# A minibinder against molybdenum cofactor guanylyltransferase

The binder covers a surface of molybdenum cofactor guanylyltransferase, from Pseudomonadota, that is formed largely by loops, with contributions from helices and strands. Glycines and hydrophobic side chains lie there among arginines and lysines.

Target sequence: MAVILAGGEARRMGGGDKTLIELGGKPILRHILDRLTPQCKDVIINANGDLNRFKSFGLSVIADRLDGFLGPLAGILAGLDAAAAQYPNKTHVLSLAGDTPFIPLNLVERMLNKASPTGLVCAASGGRTHPVFGLWPVSIRAELRDKLINDGIRKIDGFTAAYDVEICHFDGIPDPFFNINTSDDKDKADRILSQVL

Starting binder, 83 residues: SQKEAVIYIELLLDDIEYFFYYYGVGGDDEKIEELAKKMEEKYEKMVELYENGEKDEELIKEFEEAKAYYELALKYYEEYLKQ

In silico complex, binder last:
């Protein structure tokens, strides 16, 4: 199963969700889901604030239990807890960023091929890792909760340092992990869409 | 006005949440610096609007919560700068 870290509360125009910015007439989240749902059956959205803003996507939307100000580890923990509670046959959760519209069409297969019962997998491309694109054993959720709440760990690589992490390398032009942070990034993404389509 | 103060409280909280996200992910120094600047600008405006306007109990609570989260974000930003 997968959890998409959709980020913060939707605000009109000033601080709205990056994952709902439109590329080619579709939200970034729709671009992600169009690529992800053929390769992953069970997908949930992690978001905080007014969860109704994601209602039209027809997926379960979960808030983290800690008000969304604890960073991406809290969203990952929410996904692991949902897996443990609702998907007893799932041993791993794949996390994804909500700002990466061009994810590999073989992302899930490639990450699962690196899976182990106790090891973590992290995606990489273009000579860098993408920690939010991780494969997490459900068995680690109690330790993750402890580190997040009791030790104040917030950085993904600060948490994963205690584990064996396999790196899953992806190639591609344009970079399949290209993420959208700025209006310039959006312009680049629009050009990528026009070239592929 | 009180309405304007509430708007900037919400705008600041959005930037704070994005800051915590990118701080946790790591590896995007340009985004961290951009958000630190945006948070500072919105915090200063929020404080100005708050101090110069009428304040009911709800606004006071929202302001103090936003201020507490901003101070926490500054702590993480200082930790980021030590790396």
């Amino acid at each position: 199963m997968a959890v998409i870290l959709a980020g913060g509360e939707a605000r009109r125009m000033g601080g709205g969700d990056k994952t709902l910015i439109e590329l080619g007439g579709k939200p970034i989240l729709r671009h992600i889901l169009d690529r992800l749902t053929p390769q992953c059956k069970d997908v949930i959205i992690n978001a905080n604030g007014d969860l109704n803003r994601f209602k039209s996507f027809g997926l379960s939307v979960i808030a983290d239990r800690l008000d969304g100000f604890l960073g991406p580890l809290a969203g990952i923990l929410a996904g692991l807890d949902a897996a443990a509670a609702q998907y007893p046959n799932k041993t791993h959760v794949l996390s994804l960023a909500g700002d990466t519209p061009f994810i590999p069409l073989n992302l899930v297969e490639r990450m699962l091929n690196k899976a182990s019962p106790t090891g973590l997998v992290c995606a990489a491309s273009g000579g860098r890792t993408h920690p939010v694109f991780g494969l997490w054993p459900v068995s680690i959720r109690a330790e993750l909760r402890d580190k997040l709440i009791n030790d104040g760990i917030r950085k993904i690589d600060g948490f994963t340092a205690a584990y064996d992490v396999e790196i899953c390398h992806f190639d591609g032009i344009p970079d399949p992990f290209f993420n959208i942070n700025t209006s310039d990034d959006k312009d680049k993404a629009d050009r990528i869409l026009s070239q592929v389509l | 006005s009180q309405k304007e103060a509430v708007i900037y409280i919400e705008l600041l909280l959005d930037d704070i949440e994005y800051f915590f996200y990118y701080y946790g992910v790591g590896g995007d120094d340009e985004k961290i610096e951009e958000l630190a600047k945006k948070m500072e600008e919105k915090y200063e405006k929020m404080v100005e609007l708050y101090e110069n306007g009428e304040k009911d109990e709800e606004l006071i609570k929202e302001f103090e919560e936003a201020k507490a989260y901003y101070e926490l974000a500054l702590k993480y930003y200082e930790e980021y700068l030590k790396q």

The structures and every effect on binding described here are computed predictions, not measurements. Each mutant is made from the best design so far, called the reference, and compared with it. At the start, the binder's first helix makes most of the contacts, assisted by its third helix and loop residues.

## The second helix and the loop before it

E34I replaces a glutamate in the binder's second helix that has no steady contact with the target. Predicted binding is essentially unchanged. Isoleucine finds no partner either, which probably explains the indifference, and the edit is not kept.

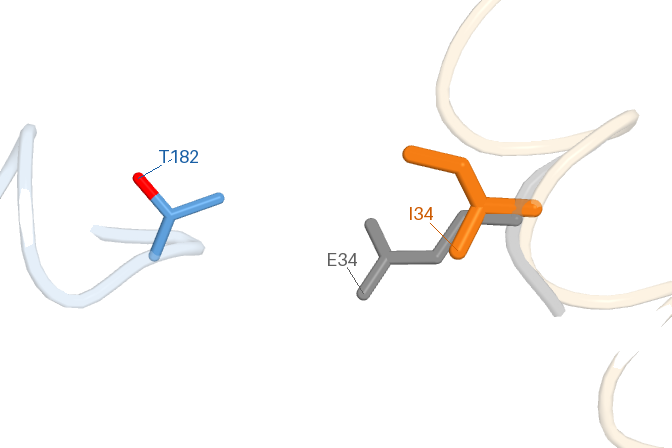
E34I is shown near target Thr182, with the old side chain gray, the new one orange and the target residue blue. Here and below, any dashes link polar atoms that lie close in one sampled model; the text goes by what most predictions agree on, which may be fewer bonds.

D28T alters a loop aspartate that hydrogen-bonds to target Asn181. The mutant underperforms in silico. It cannot be placed on the target with confidence, but threonine may be a poor substitute for the carboxylate as a hydrogen-bond acceptor.

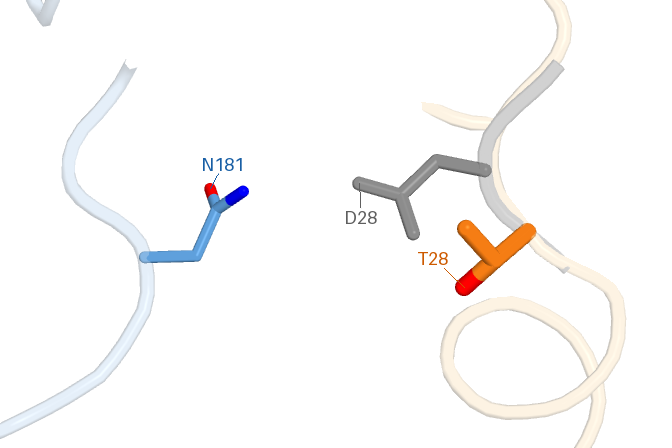
D28T is shown with target Asn181.

E34Q exchanges the binder's noncontacting Glu34 for its neutral amide. Modelled binding stays about level, and the reference stands. Glutamine also makes no steady contact, so charge at this position appears to matter little.

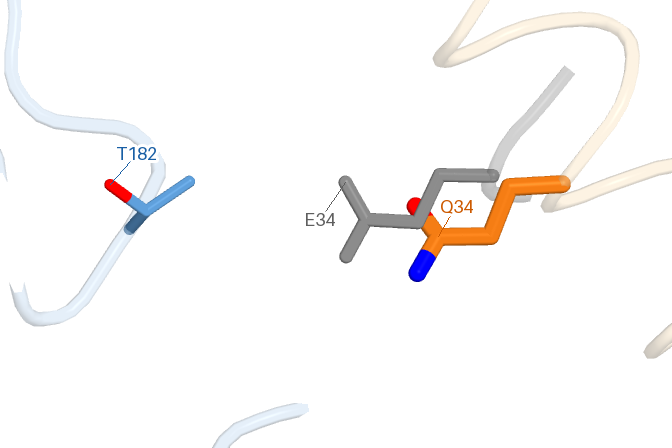
E34Q is shown near target Thr182.

## Binder residues near the target's arginines

E10Y and D28E together change Glu10, which rests against target Arg11, and Asp28, the partner of target Asn181. The pair is predicted to impair binding severely. No reliable bound arrangement emerges. Removing an acid beside arginine and lengthening the loop side chain could both be costly, but their effects cannot be separated.

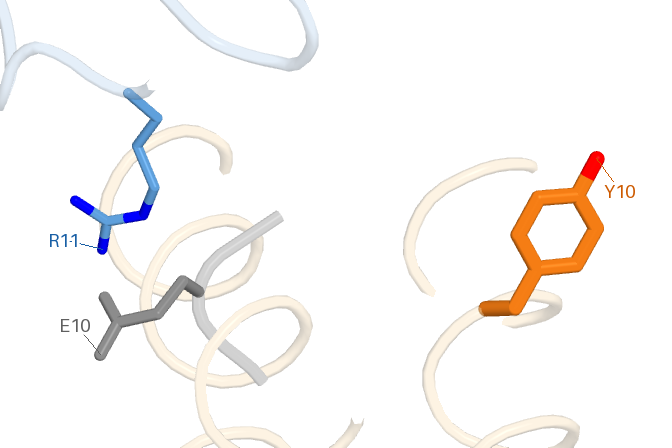
E10Y is shown with target Arg11, the mutant overlaid on the reference pose.

L72E puts an acid in the third helix, in place of a leucine with no steady target contact. Predicted binding is far weaker. The mutant has no well-defined position on the target, and the leucine's contacts do not explain the loss.

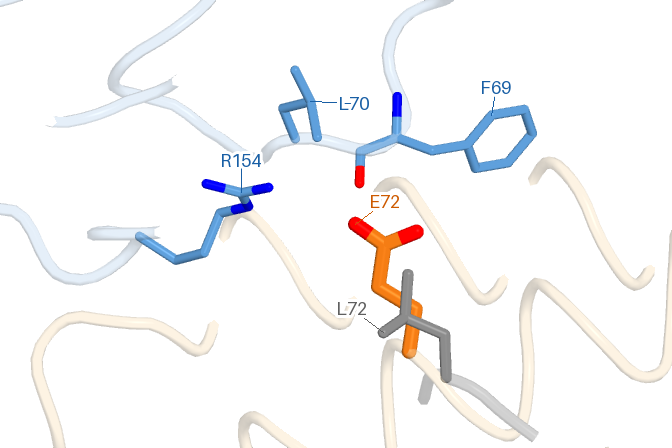
L72E is overlaid on the reference pose beside target Phe69, Leu70 and Arg154.

## The surface around target Phe69 and Pro72

Y18K and F20Y change two aromatic residues of the first helix: Tyr18 grazes target Gly8, Gly16 and Lys18, while Phe20 lies against target Phe69. This mutant outperforms the reference in silico, and both edits are carried forward. Binder Lys18 now meets target Ala10, and Tyr20 touches both Phe69 and Arg154 of the target.

Elsewhere, binder Tyr69 reaches target Gly68, binder Tyr76 hydrogen-bonds to the backbone of target Gly152, and binder Lys31 no longer sits close to the like charge of target Lys18. Broader packing and less repulsion may account for the gain, though neither edit can be credited alone.

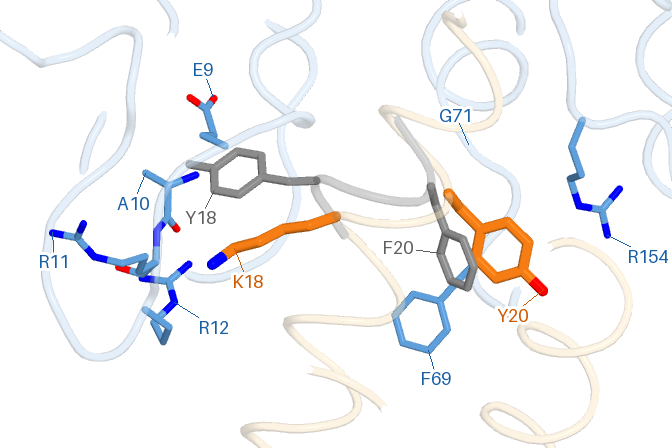
Y18K and F20Y are shown with target residues including Ala10, Phe69 and Arg154.

Y21T shortens the tyrosine that rests on target Pro72. The edit is predicted to diminish binding. Threonine only brushes the proline, suggesting that a small, branched side chain lacks the reach this site needs.

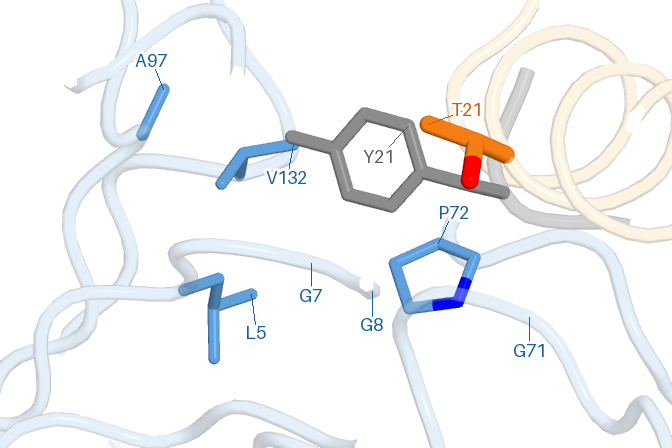
Y21T is shown among target residues including Leu5, Pro72 and Val132.

Y23D and Y69W replace one tyrosine lying along target Arg154 and Lys155 and another covering target Gly68 and Phe69. In silico, the double mutant underperforms by a wide margin. Its placement is uncertain. Aspartate may lose the ring's packing against the long basic side chains, or tryptophan may crowd the target loop.

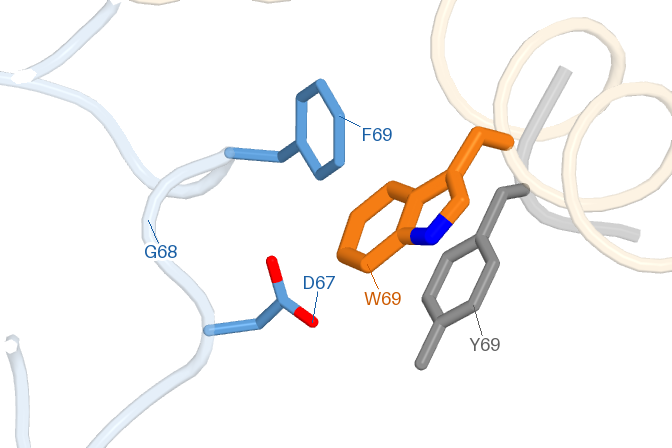
Y69W is shown with target Asp67, Gly68 and Phe69.

Y21W enlarges the binder ring that contacts target Pro72. Predicted binding is stronger, and this mutant becomes the reference. Tryptophan keeps that contact and extends to target Leu5, Gly7, Gly8 and Val132, while binder Asp14 gains a hydrogen bond to the backbone of target Arg12. The broad indole probably fills this largely nonpolar pocket more completely.

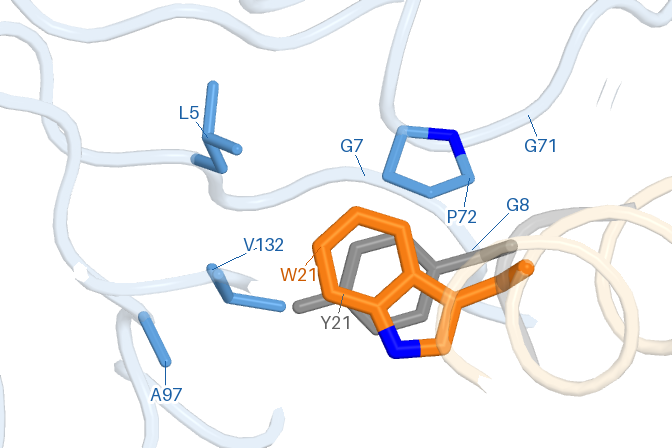
Y21W is shown with target residues including Leu5, Gly7, Gly8, Pro72 and Val132.

Y20F removes the hydroxyl from the ring touching target Phe69 and Arg154. The edit makes little difference to predicted binding, so Tyr20 stays. Phenylalanine retains both partners, implying that the ring does most of the work in this background.

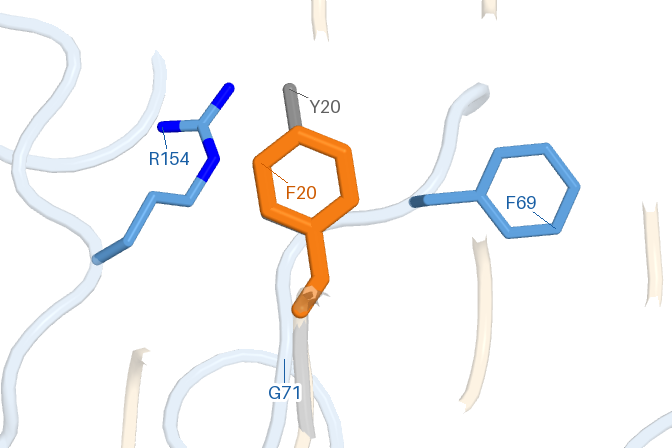
Y20F is shown with target Phe69, Gly71 and Arg154.

## Along the binder's first helix

D14I replaces an aspartate that nestles against target Ala10 and Arg12, forms a salt bridge with that arginine, and hydrogen-bonds to the target backbone at Arg12 and Met13. It is predicted to diminish binding sharply. No dependable complex results, plausibly because a hydrocarbon side chain can neither accept hydrogen bonds nor complement a positive charge.

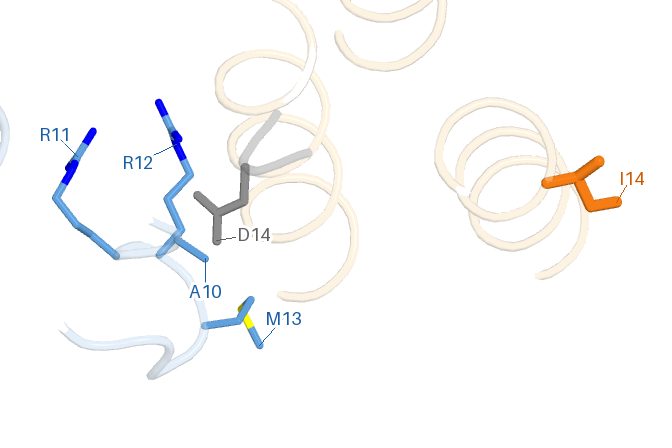
D14I is overlaid on the reference pose beside target Ala10, Arg11, Arg12 and Met13.

W21V substitutes valine for the indole that contacts target Leu5, Gly7, Gly8, Pro72 and Val132. Computed binding is much weaker, and the binder's position becomes uncertain. Taken with threonine and tyrosine, valine suggests that the pocket calls for size and a flat surface as well as hydrophobicity.

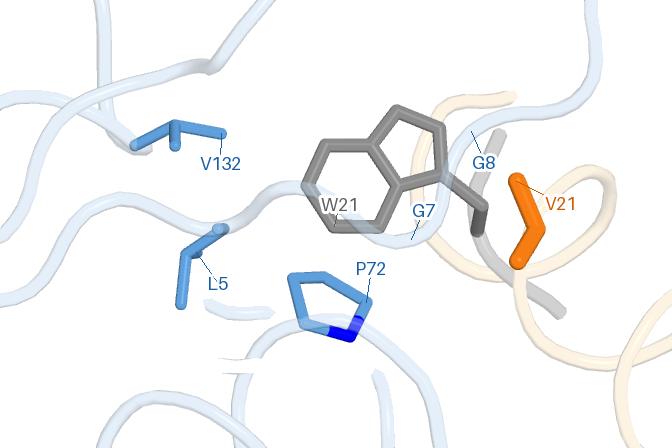
W21V is shown with target Leu5, Gly7, Gly8, Pro72 and Val132.

V25D introduces a charge where valine touches target Pro72 and Val132. The mutant underperforms the reference in silico. Aspartate keeps only the Val132 contact. Farther away, binder Glu10 and Leu11 part from target Met13, and binder Asp14 from target Ala10. In this background, an acid on the nonpolar patch may disturb the seating of the helix.

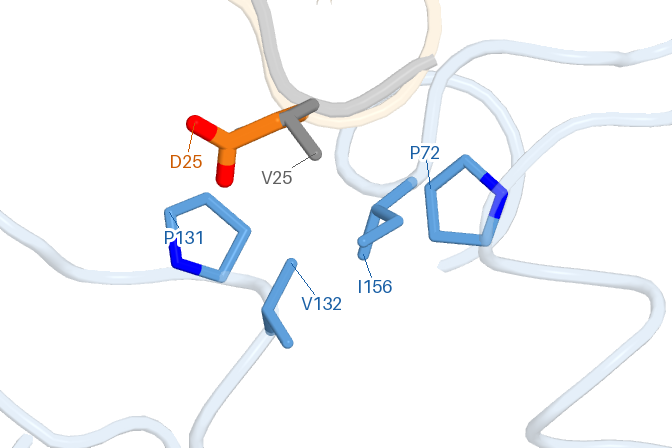
V25D is shown with target Pro72, Pro131, Val132 and Ile156.

## From target Arg154 across to Ala10

L72E is now made in the reference carrying Y18K, F20Y and Y21W, where Leu72 still lacks a steady target contact. Here it is predicted to improve binding, and it is kept. Glu72 makes only glancing contact with target Arg154, but binder Tyr76 gains a hydrogen bond to that arginine. Meanwhile, binder Asp14 loses its packing and salt bridge with target Arg12 and its bond to the backbone of target Met13.

An acid near arginine is electrostatically reasonable, yet the same edit fares very poorly in the starting design. Its benefit may depend on the rest of the interface already holding the binder in place.

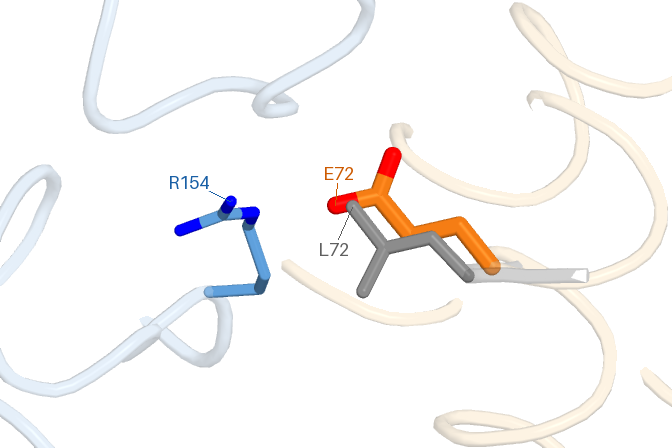
L72E is shown with target Arg154.

E17K reverses the charge of a glutamate lying against target Phe69. Predicted binding is far weaker. Lysine still touches the ring but sits close to target Arg11, and the binder shifts, separating its Tyr20 from target Arg154 and its Tyr69 from target Gly68. Repulsion between the positive charges is a likely contributor.

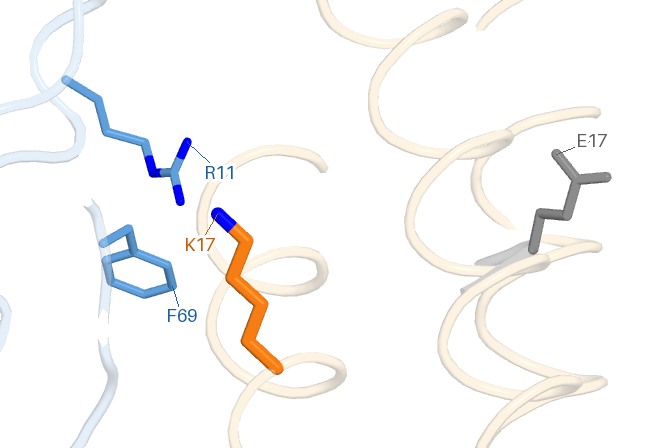
E17K is shown with target Arg11 and Phe69, the reference binder overlaid on the mutant's pose.

Y20F and V25D are combined, changing the ring on target Phe69 and Arg154 and the valine on target Pro72 and Val132. The mutant roughly matches the reference in silico and is not adopted. Phe20 keeps both partners, Asp25 touches only Val132, and binder Glu72 forms a salt bridge with target Arg154. That bridge might offset the earlier cost of V25D, although both the background and the accompanying edit differ.

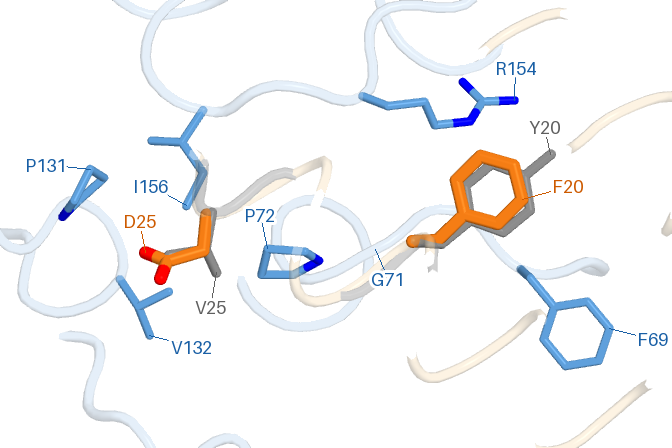
Y20F and V25D are shown with target residues including Phe69, Pro72, Val132 and Arg154.

E17Y and Y20L alter two binder neighbors of target Phe69, of which Tyr20 also contacts target Arg154. Together they are predicted to impair binding greatly. With no trustworthy bound structure, the cause could be added bulk or lost charge at position 17, the missing ring at position 20, or a combination.

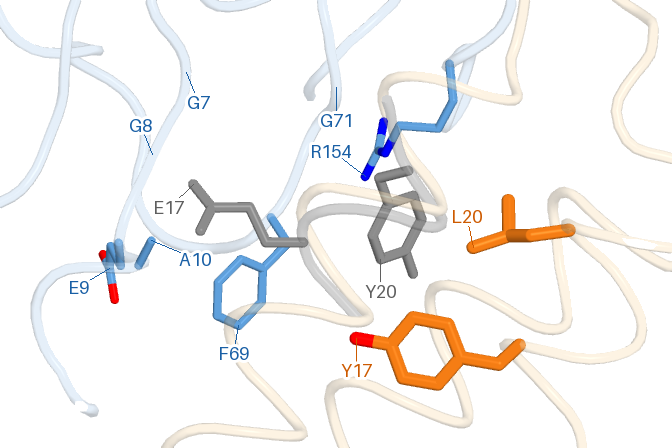
E17Y and Y20L are overlaid on the reference pose near target residues including Gly8, Phe69 and Arg154.

D14V changes an aspartate whose only steady contact is now with target Ala10. The mutant underperforms badly in silico and settles into no convincing position. Like isoleucine, valine is nonpolar and branched close to the backbone, so lost polarity or an awkward shape may be responsible.

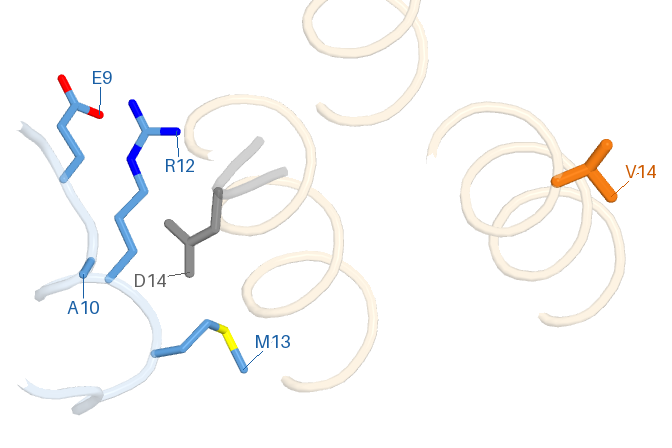
D14V is overlaid on the reference pose beside target Glu9, Ala10, Arg12 and Met13.

## The interface as a whole

The best design of the series carries Y18K, F20Y, Y21W and L72E. Its predicted binding is far stronger than that of the start, and its interface is modelled with confidence.

Final binder: SQKEAVIYIELLLDDIEKFYWYYGVGGDDEKIEELAKKMEEKYEKMVELYENGEKDEELIKEFEEAKAYYEEALKYYEEYLKQ

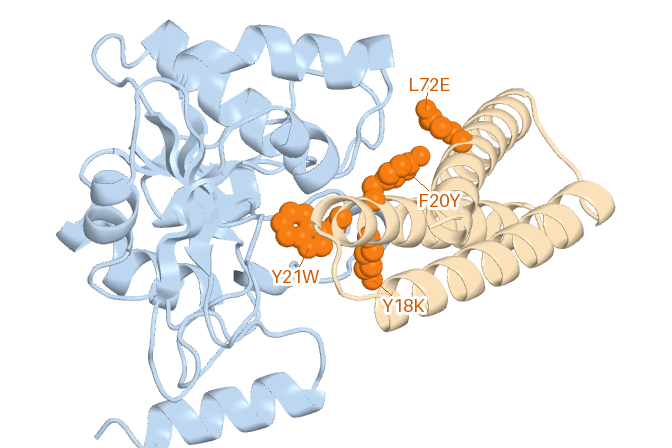
The final complex is shown with the target pale blue, the binder pale orange and the side chains that differ from the start as orange spheres.

The predictions favor a large aromatic residue at binder position 21, against target Leu5, Pro72 and Val132, with tryptophan the best of those tried. Beside it, they favor either tyrosine or phenylalanine at position 20, spanning target Phe69 and Arg154. Binder Leu13, Ile16, Glu17 and Tyr69 also surround target Phe69, while binder Val25 covers target Pro72 and Val132, and binder Tyr23 lies along target Arg154 and Lys155.

Modelled hydrogen bonds run from binder Tyr22 to target Lys18 and Asn181, from binder Tyr76 to target Gly152 and Arg154, and between the backbones of binder Gly24 and target Ile156, although no mutant tests these positions.

On this basic surface, the predictions favor keeping the binder's Asp14, Glu17 and Asp28, and support Glu72 only alongside the other retained edits. They disfavor small side chains at binder position 21, branched hydrophobic ones at 14, a positive charge at 17 and, less consistently, an acid at 25.